Scientist: The site on this target, a WhiB family transcriptional regulator from Streptomyces, mixes leucines with arginines, a lysine and glutamates. How does a binder cover greasy surface while accommodating so much charge?

The target sequence is: MGTTVQHDQRIPFPAPASPTACRRSPRTFDVARGEATDPAAADRIRTAKAACRHCPIAEGCLRWALANPDETPTGVWAATTAGERTLLRSRLARRLGPDWIDALALPAN

The starting design, an 89-residue minibinder, is: NLLSEEEFEAAKESLGKFFKNEEDLIDFILLFAEQYRNGLNPEEIAEGVSFGAPFLFEEPLSDEAYIEIAKEFVRILKEEEEKRRKEQQ

Computed backbone of the complex, before any changes:
Amino acid sequence: MGTTVQHDQRIPFPAPASPTACRRSPRTFDVARGEATDPAAADRIRTAKAACRHCPIAEGCLRWALANPDETPTGVWAATTAGERTLLRSRLARRLGPDWIDALALPAN
Amino acid sequence: NLLSEEEFEAAKESLGKFFKNEEDLIDFILLFAEQYRNGLNPEEIAEGVSFGAPFLFEEPLSDEAYIEIAKEFVRILKEEEEKRRKEQQ
């Protein structure tokens, strides 16, 4: 791994054929950790999550976001909020052990 | 708080039959609760879980089973909300 690493390279970010909704409308997906349960943000969060349902790279995006907590401390990624990702990471660690990212990389997209 | 104590206990009681242990049950309920509060329908909620199920649960269920569980979860939550609404009239 070189000195220019910006992300965990075990699970690369997927390369979509065309721009995804989150790249076209990033503000909709910019959800602060405290906003995730705020009724005032609920419609925006639902809109972002619904857009992720149509995303052709949703599974790869989720794998990447789970593997890169420092790069995804907030925001909606693959229809998940930060709190949901924390829960998912905790479950993965319990099921797969401390090396769960390596296990998640098999068989990677 | 995603769920009242009444909502949480009702969900545990009804959904307990789908899970072998309480840890899985509780994690599943909390995951579903946030999505429900975000306005997702049962199929949307289940779809988000099913693609990661092999890594989330020791014995993952079918996609259809997750939809059934999500529908039951939403039904329970709406029933508890209706009970609260009637008690407050």
């Amino acid at each position: 791994m070189g000195t220019t690493v910006q992300h965990d390279q075990r699970i690369p970010f997927p390369a979509p054929a065309s721009p995804t909704a989150c790249r076209r409308s990033p503000r909709t997906f910019d959800v602060a950790r405290g906003e995730a349960t705020d009724p005032a943000a609920a419609d925006r969060i639902r809109t972002a999550k619904a857009a992720c349902r149509h995303c052709p790279i949703a599974e790869g995006c989720l794998r990447w976001a789970l593997a890169n907590p420092d790069e995804t401390p907030t925001g909606v990624w693959a229809a998940t909020t930060a709190g949901e990702r924390t829960l998912l990471r905790s479950r993965l660690a319990r099921r797969l052990g401390p090396d769960w990212i390596d296990a998640l990389a098999l068989p990677a997209n | 708080n995603l769920l009242s104590e009444e909502e949480f206990e009702a969900a545990k009681e009804s959904l307990g039959k789908f899970f072998k242990n309480e840890e899985d049950l509780i994690d599943f309920i909390l995951l579903f609760a946030e999505q429900y509060r975000n306005g997702l329908n049962p199929e949307e909620i289940a779809e988000g879980v099913s693609f990661g199920a092999p890594f989330l649960f020791e014995e993952p269920l079918s996609d259809e089973a997750y939809i059934e569980i999500a529908k039951e979860f939403v039904r329970i939550l709406k029933e508890e909300e209706e009970k609260r609404r009637k008690e407050q009239q």

Colleague: We can compare each variant of the binder with the running best. All the structures and outcomes here are computed, and none reflects a measured affinity.

Scientist: Take L31V, E34D and E44D together. In binder helix 2, Leu31 rests on target Glu84 and Leu87, and Glu34 hydrogen-bonds to target Thr81 beside Glu84. In helix 3, Glu44 grazes target Arg53. Good or bad for binding?

Colleague: Very bad, by prediction, and the starting design stays. No reliable pose emerges. All three side chains get shorter, so lost reach may matter, but no single mutation can be blamed.

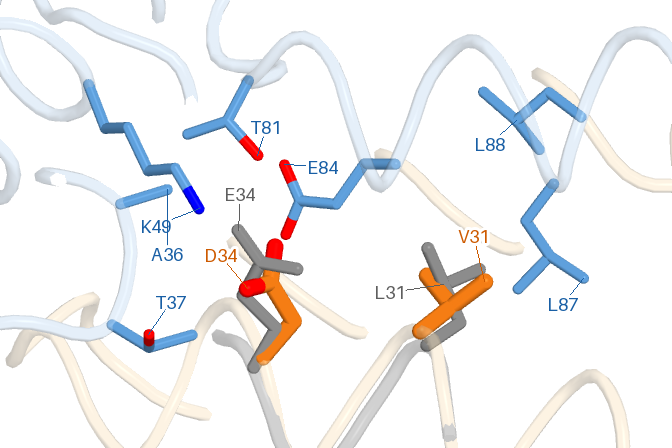
E34D and L31V laid onto the earlier pose, with old side chains gray, new ones orange and target residues, including Thr81, Glu84 and Leu87, blue. In every panel, a dashed line is a polar contact in that particular model; the description keeps to bonds found in a majority of the models.

Scientist: Binder Asn38, in helix 2, touches target Ile45 and hydrogen-bonds to the target's Lys49 and Ala36 backbone. Does N38L help, hurt or make no difference?

Colleague: It is predicted to be neutral and isn't kept. Leucine lies against target Ala42 and Ile45, so nonpolar contact may roughly repay the lost hydrogen bonds.

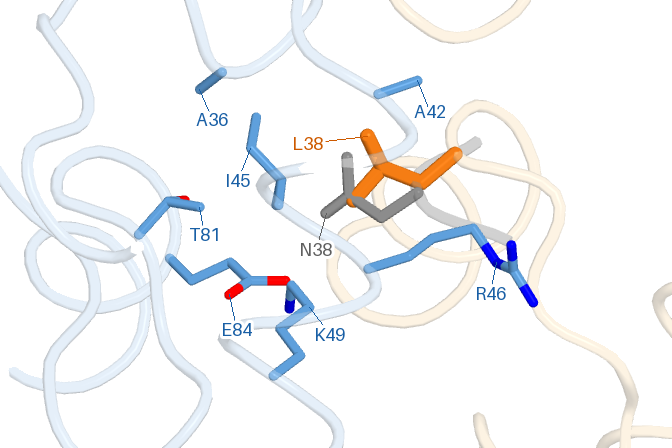
N38L with target Ala36, Ala42, Ile45 and Lys49.

Scientist: Consider L31F, P54K and F55Y. Binder Leu31 meets target Glu84 and Leu87. In helix 3, Pro54 and Phe55 make backbone hydrogen bonds to target Arg95, and Phe55 touches target Arg63, Leu92 and Leu104. What happens to target engagement?

Colleague: It is predicted to strengthen, and all three mutations enter the running best. Phe31 contacts target Glu84 and Leu88, Tyr55 contacts target Leu62, Arg63 and Leu104, and Lys54 has no stable partner. Binder Glu44 also gains a salt bridge to target Arg46. The larger aromatic side chains may fit the leucines better, though the credit can't be divided.

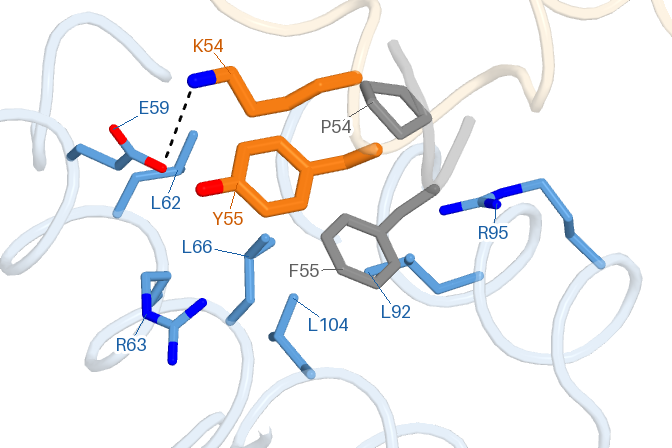
F55Y and P54K with target Glu59, Leu62, Arg63, Arg95 and Leu104.

Scientist: Binder Gln35, in helix 2, skims target Lys49, Arg53 and Glu84. Phe51, in helix 3, covers target Ala58, Leu62 and Ala78, and loop residue Phe57 leans on target Arg91. Do Q35N, F51V and F57D raise, lower or preserve binding?

Colleague: They lower predicted binding and are dropped. Asn35 hydrogen-bonds to target Lys49 and Glu84, but Val51 and Asp57 hardly reach the target, and salt bridges to its Arg46 and Arg91 disappear. These losses plausibly outweigh the new bonds.

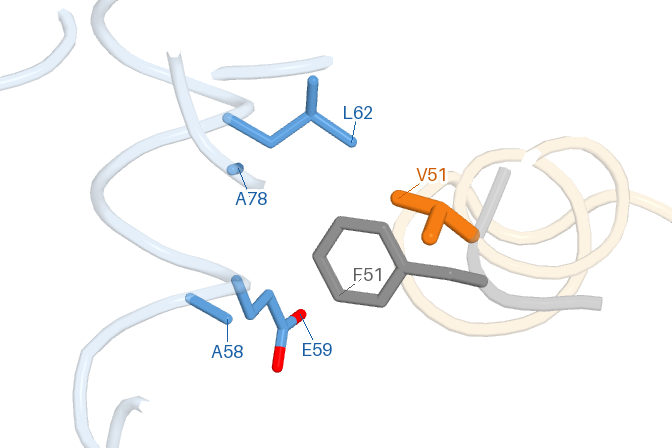
F51V with target Ala58, Glu59, Leu62 and Ala78.

Scientist: Binder Tyr55 sits against target Leu62, Arg63 and Leu104. What would you anticipate from Y55D?

Colleague: A steep decline in predicted binding, with no dependable pose. Despite the nearby arginine, a small charged group is probably a poor substitute for a ring among leucines.

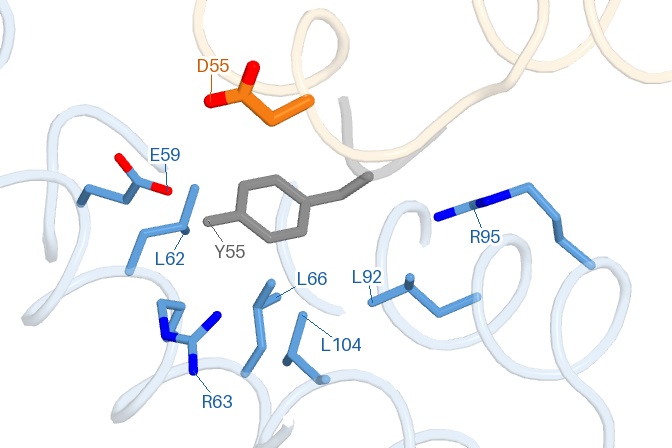
Y55D laid onto the earlier pose, with target Leu62, Arg63 and Leu104.

Scientist: Binder Glu44 lies along target Arg46 and forms a salt bridge with it. Is E44S good or bad?

Colleague: Very bad in the prediction, which can't place the binder with confidence. Serine has neither glutamate's charge nor its reach, suggesting that this pairing helps anchor the interface.

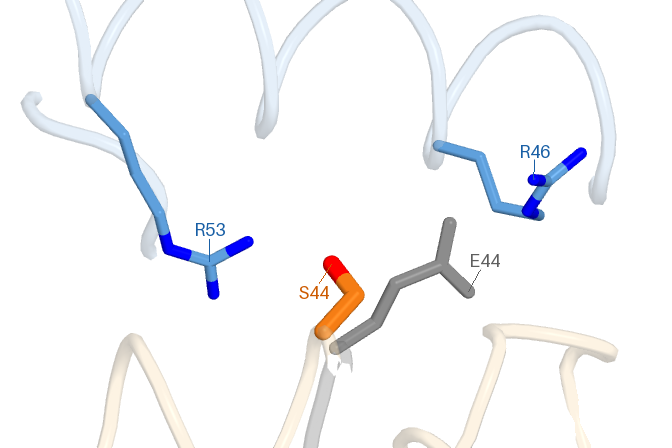
E44S laid onto the earlier pose, with target Arg46 and Arg53.

Scientist: Binder Glu23, in helix 2, forms a salt bridge with target Arg94. How would you rate E23S?

Colleague: Neutral for predicted binding, so Glu23 stays. Serine hydrogen-bonds to target Arg91, while binder Phe57 loses contact with that arginine. Either the new bond compensates or the original bridge contributes little.

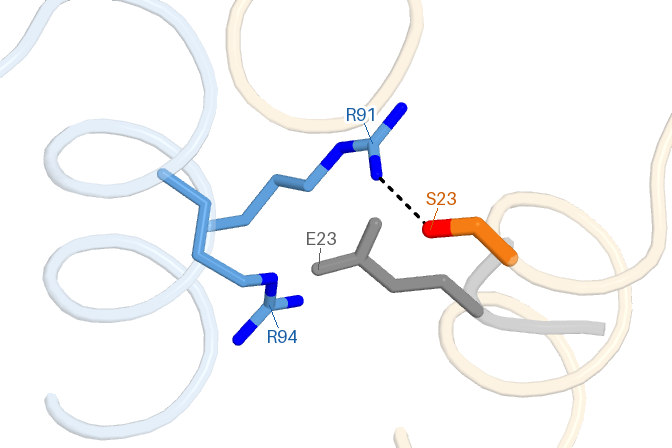
E23S with target Arg91 and Arg94.

Scientist: Its neighbour in the binder, Asp24, pairs with the charge of target Arg91. What does D24Y mean for engagement?

Colleague: Weaker engagement is expected. Tyrosine rests on Arg91 without the salt bridge, and binder Phe31 loses contact with target Leu88. The missing charge or the added bulk could be responsible.

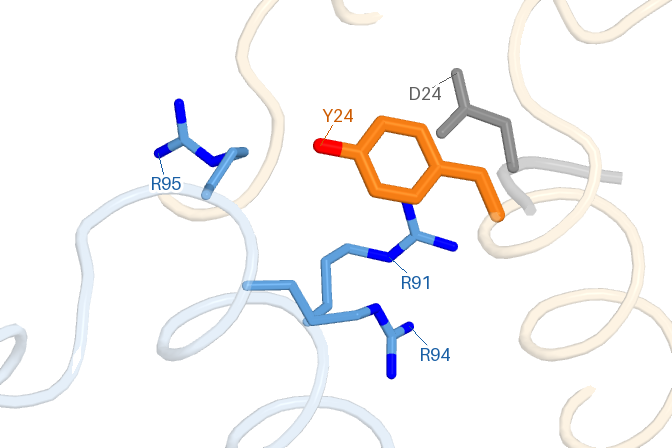
D24Y with target Arg91, Arg94 and Arg95.

Scientist: Binder Glu23 pairs with target Arg94, Phe51 covers target Ala58, Leu62 and Ala78, and Leu56, in helix 3, meets target Leu88. Do E23W, F51L and L56D raise, lower or preserve binding?

Colleague: They sharply lower computed binding and leave the pose uncertain. Putting aspartate against a leucine seems costly, since charges resist losing their water, but the other mutations may contribute.

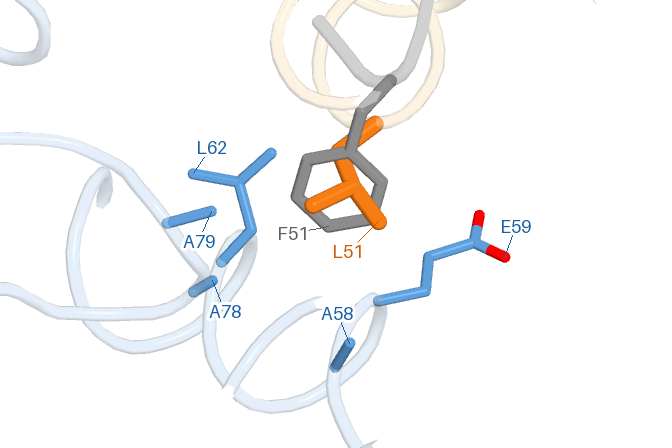
F51L with target Ala58, Leu62 and Ala78.

Scientist: Binder Phe57 leans on target Arg91. What would you expect from F57W?

Colleague: A decline in modelled binding. Tryptophan still touches Arg91, and binder Glu34 comes near the like charge of target Glu84. The contacts offer no clear explanation.

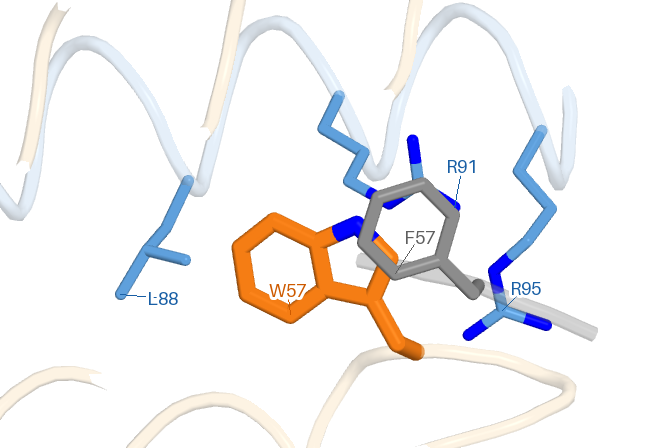
F57W with target Leu88, Arg91 and Arg95.

Scientist: Binder Lys54 has no consistent partner on the target. Good or bad: K54H?

Colleague: Bad, according to the prediction, and no trustworthy pose results. The contacts don't account for it, though lysine's positive charge might favor nearby target Glu59 in a way that mostly neutral histidine can't.

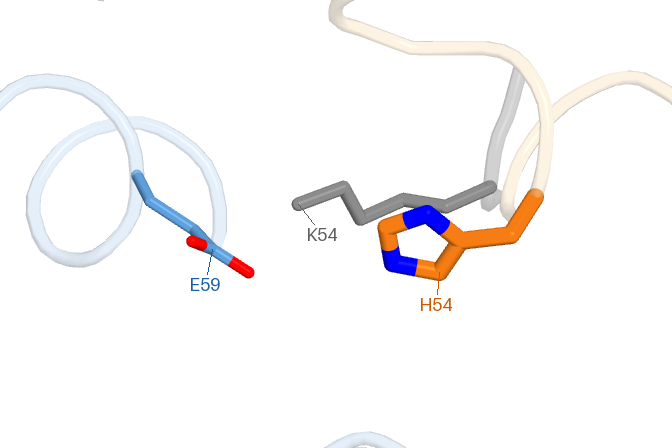
K54H with target Glu59.

Scientist: Binder Gln35 only brushes target Lys49, Arg53 and Glu84. Is Q35D helpful, harmful or neutral?

Colleague: It helps predicted binding greatly and joins the running best. Asp35 forms a salt bridge with target Lys49, which apparently outweighs its closeness to negatively charged Glu84. Binder Glu34 and Asn38 gain packing against target Thr81 and Ala42, respectively, while binder Asp24 and Phe57 lose their hold on target Arg91.

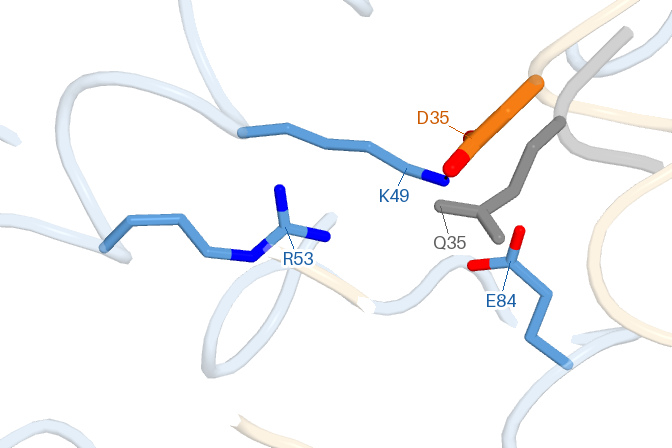
Q35D with target Lys49, Arg53 and Glu84.

Scientist: Binder Asn38 now hydrogen-bonds to the backbone of target Ala36 and touches Ala42. Phe51 covers target Ala58, Glu59, Leu62 and Ala78. Tyr55 hydrogen-bonds to target Glu59 and Arg95 and touches Leu62, Arg63 and Leu104. How would N38S, F51N and Y55L affect engagement?

Colleague: It is predicted to be far weaker. Ser38 makes a backbone hydrogen bond to target Arg46, whose salt bridge with binder Glu44 is lost. Asn51 scarcely meets the target, and Leu55 keeps only target Leu62 and the backbone bond to Arg95. Losing both rings is a likely cause, but it isn't isolated.

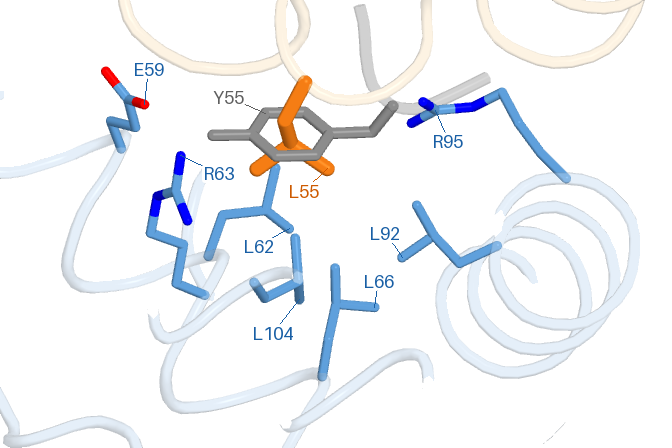
Y55L with target Glu59, Leu62, Arg63, Arg95 and Leu104.

Scientist: With binder Asn38 against target Ala36 and Ala42, does N38L raise, lower or preserve binding in this running best?

Colleague: It lowers predicted binding. Leucine touches target Ala42, Ile45 and Lys49 and makes a backbone hydrogen bond to Arg46, but gives up the bond to Ala36. The same mutation is neutral in the starting design. Perhaps leucine beside target Lys49 is less welcome once that lysine pairs with binder Asp35.

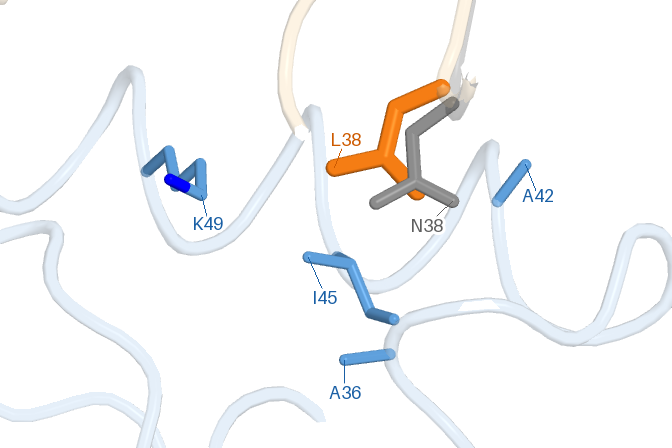
N38L with target Ala36, Ala42, Ile45 and Lys49.

Scientist: Binder Leu56 contacts target Leu88 and makes a backbone hydrogen bond to target Arg95. What would you anticipate from L56V?

Colleague: A large decline in computed binding. Valine keeps both contacts and adds target Arg91, so the local picture doesn't explain it. Elsewhere, salt bridges to Arg91 appear, while binder Lys54 and Glu58 lose contacts with target Arg95. A shorter side chain that branches near the backbone may seat the helix differently.

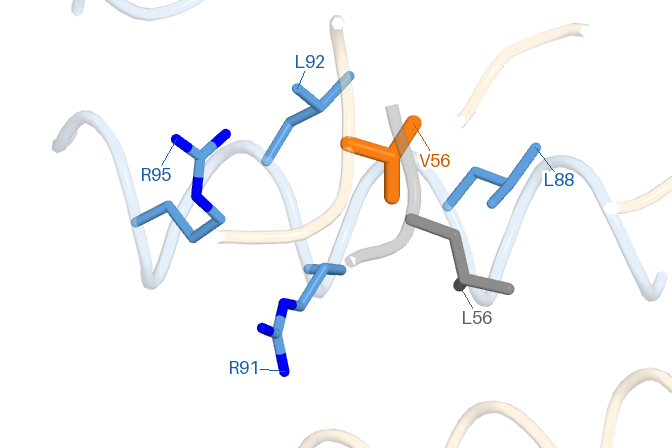
L56V with target Leu88, Arg91, Leu92 and Arg95.

Scientist: Binder Phe31 covers target Glu84, Leu87 and Leu88, Asp35 pairs with target Lys49, and Lys54 now pairs with target Glu59 and makes a backbone bond to Arg95. Are F31L, D35M and K54P together good or bad?

Colleague: Bad for predicted binding. Leu31 misses target Leu88, Met35 rests on target Glu84, and Pro54 only grazes target Arg95. The lost salt bridges and reduced packing probably cost more than removing an acid near Glu84 saves.

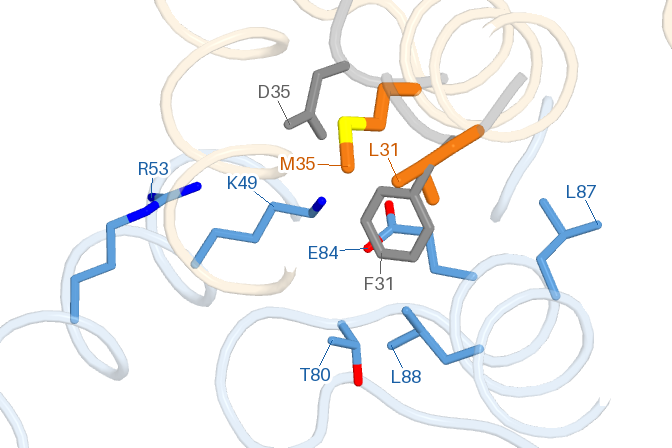
F31L and D35M with target Lys49, Glu84, Leu87 and Leu88.

Scientist: In this running best, binder Phe57 makes only glancing contact with target Arg95. How do you rate F57W here?

Colleague: It hurts modelled binding badly. Tryptophan makes a backbone hydrogen bond to Arg95, and binder Asp24 and Leu56 gain bonds to target Arg91. Those gains leave the result unexplained, but tryptophan fares worse in both backgrounds.

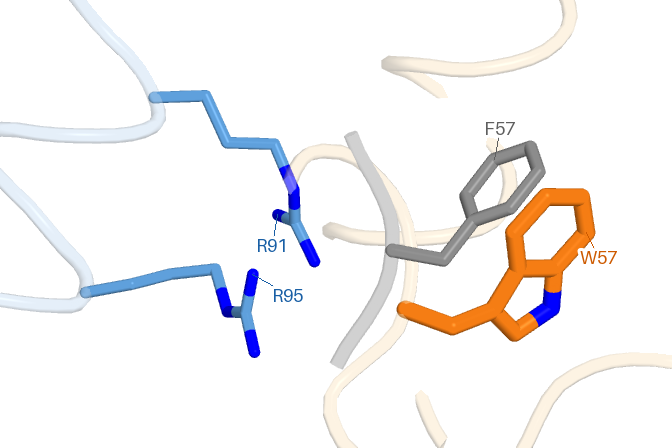
F57W with target Arg91 and Arg95.

Scientist: Binder Glu58, in the same loop, lies against target Arg95 in a salt bridge. What follows for engagement from E58D?

Colleague: No real change is predicted, so Glu58 stays. Aspartate pairs with both target Arg91 and Arg95, while binder Leu56 loses its backbone bond to Arg95. Either acid seems to serve.

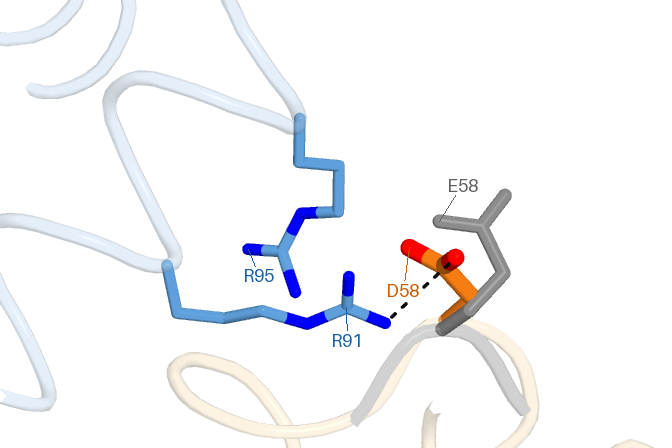
E58D with target Arg91 and Arg95.

Scientist: Binder Gly52, in helix 3, makes no lasting contact with the target. Does G52V raise, lower or preserve binding?

Colleague: It raises predicted binding and is carried forward. Valine reaches target Leu88, although binder Glu34 loses its packing against target Glu84. The new side chain probably fills space that glycine leaves empty, and it may also make the helix less flexible.

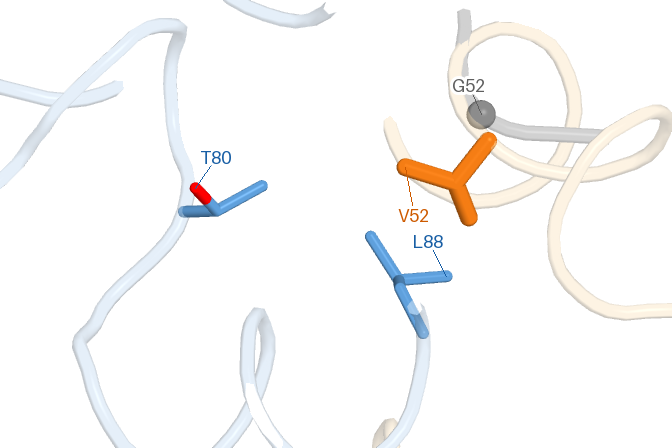
G52V with target Thr80 and Leu88.

Scientist: Which design is best overall?

Colleague: The one carrying L31F, Q35D, G52V, P54K and F55Y. Its predicted binding is far better than the starting design's, and its interface is modelled with confidence.

Its sequence is: NLLSEEEFEAAKESLGKFFKNEEDLIDFILFFAEDYRNGLNPEEIAEGVSFVAKYLFEEPLSDEAYIEIAKEFVRILKEEEEKRRKEQQ

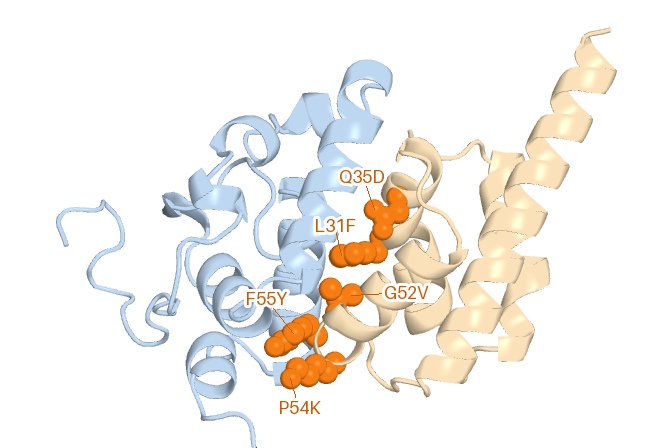
The whole final complex, with the target pale blue, the binder pale orange and side chains that differ from the start as orange spheres.

Scientist: So what does this target want from a binder?

Colleague: The predictions favor nonpolar cover for its leucines. Binder Phe31, Val52 and Leu56 gather around target Leu88, while the rings of Phe51 and Tyr55 share target Leu62. In the final design, Tyr55 also reaches target Leu66, Leu92 and Leu104 and hydrogen-bonds to Glu59. The case for rings at binder positions 31 and 51 is less direct, since they change only alongside other mutations.

Around that core, the predictions favor well-placed opposite charges: binder Asp35 for target Lys49, Glu44 for target Arg46 and, less certainly, Lys54 for target Glu59. They also prefer a hydrogen-bonding asparagine at binder position 38 in the design carrying Asp35. Position 23 tolerates serine, and position 58 takes either acid.

In the binder, they argue against aspartate at 55, trading the acid at 44 for serine, shortening Leu56 to valine, and placing tyrosine at 24, histidine at 54 or tryptophan at 57. Extra contacts with target Arg91 don't by themselves signal better predicted binding.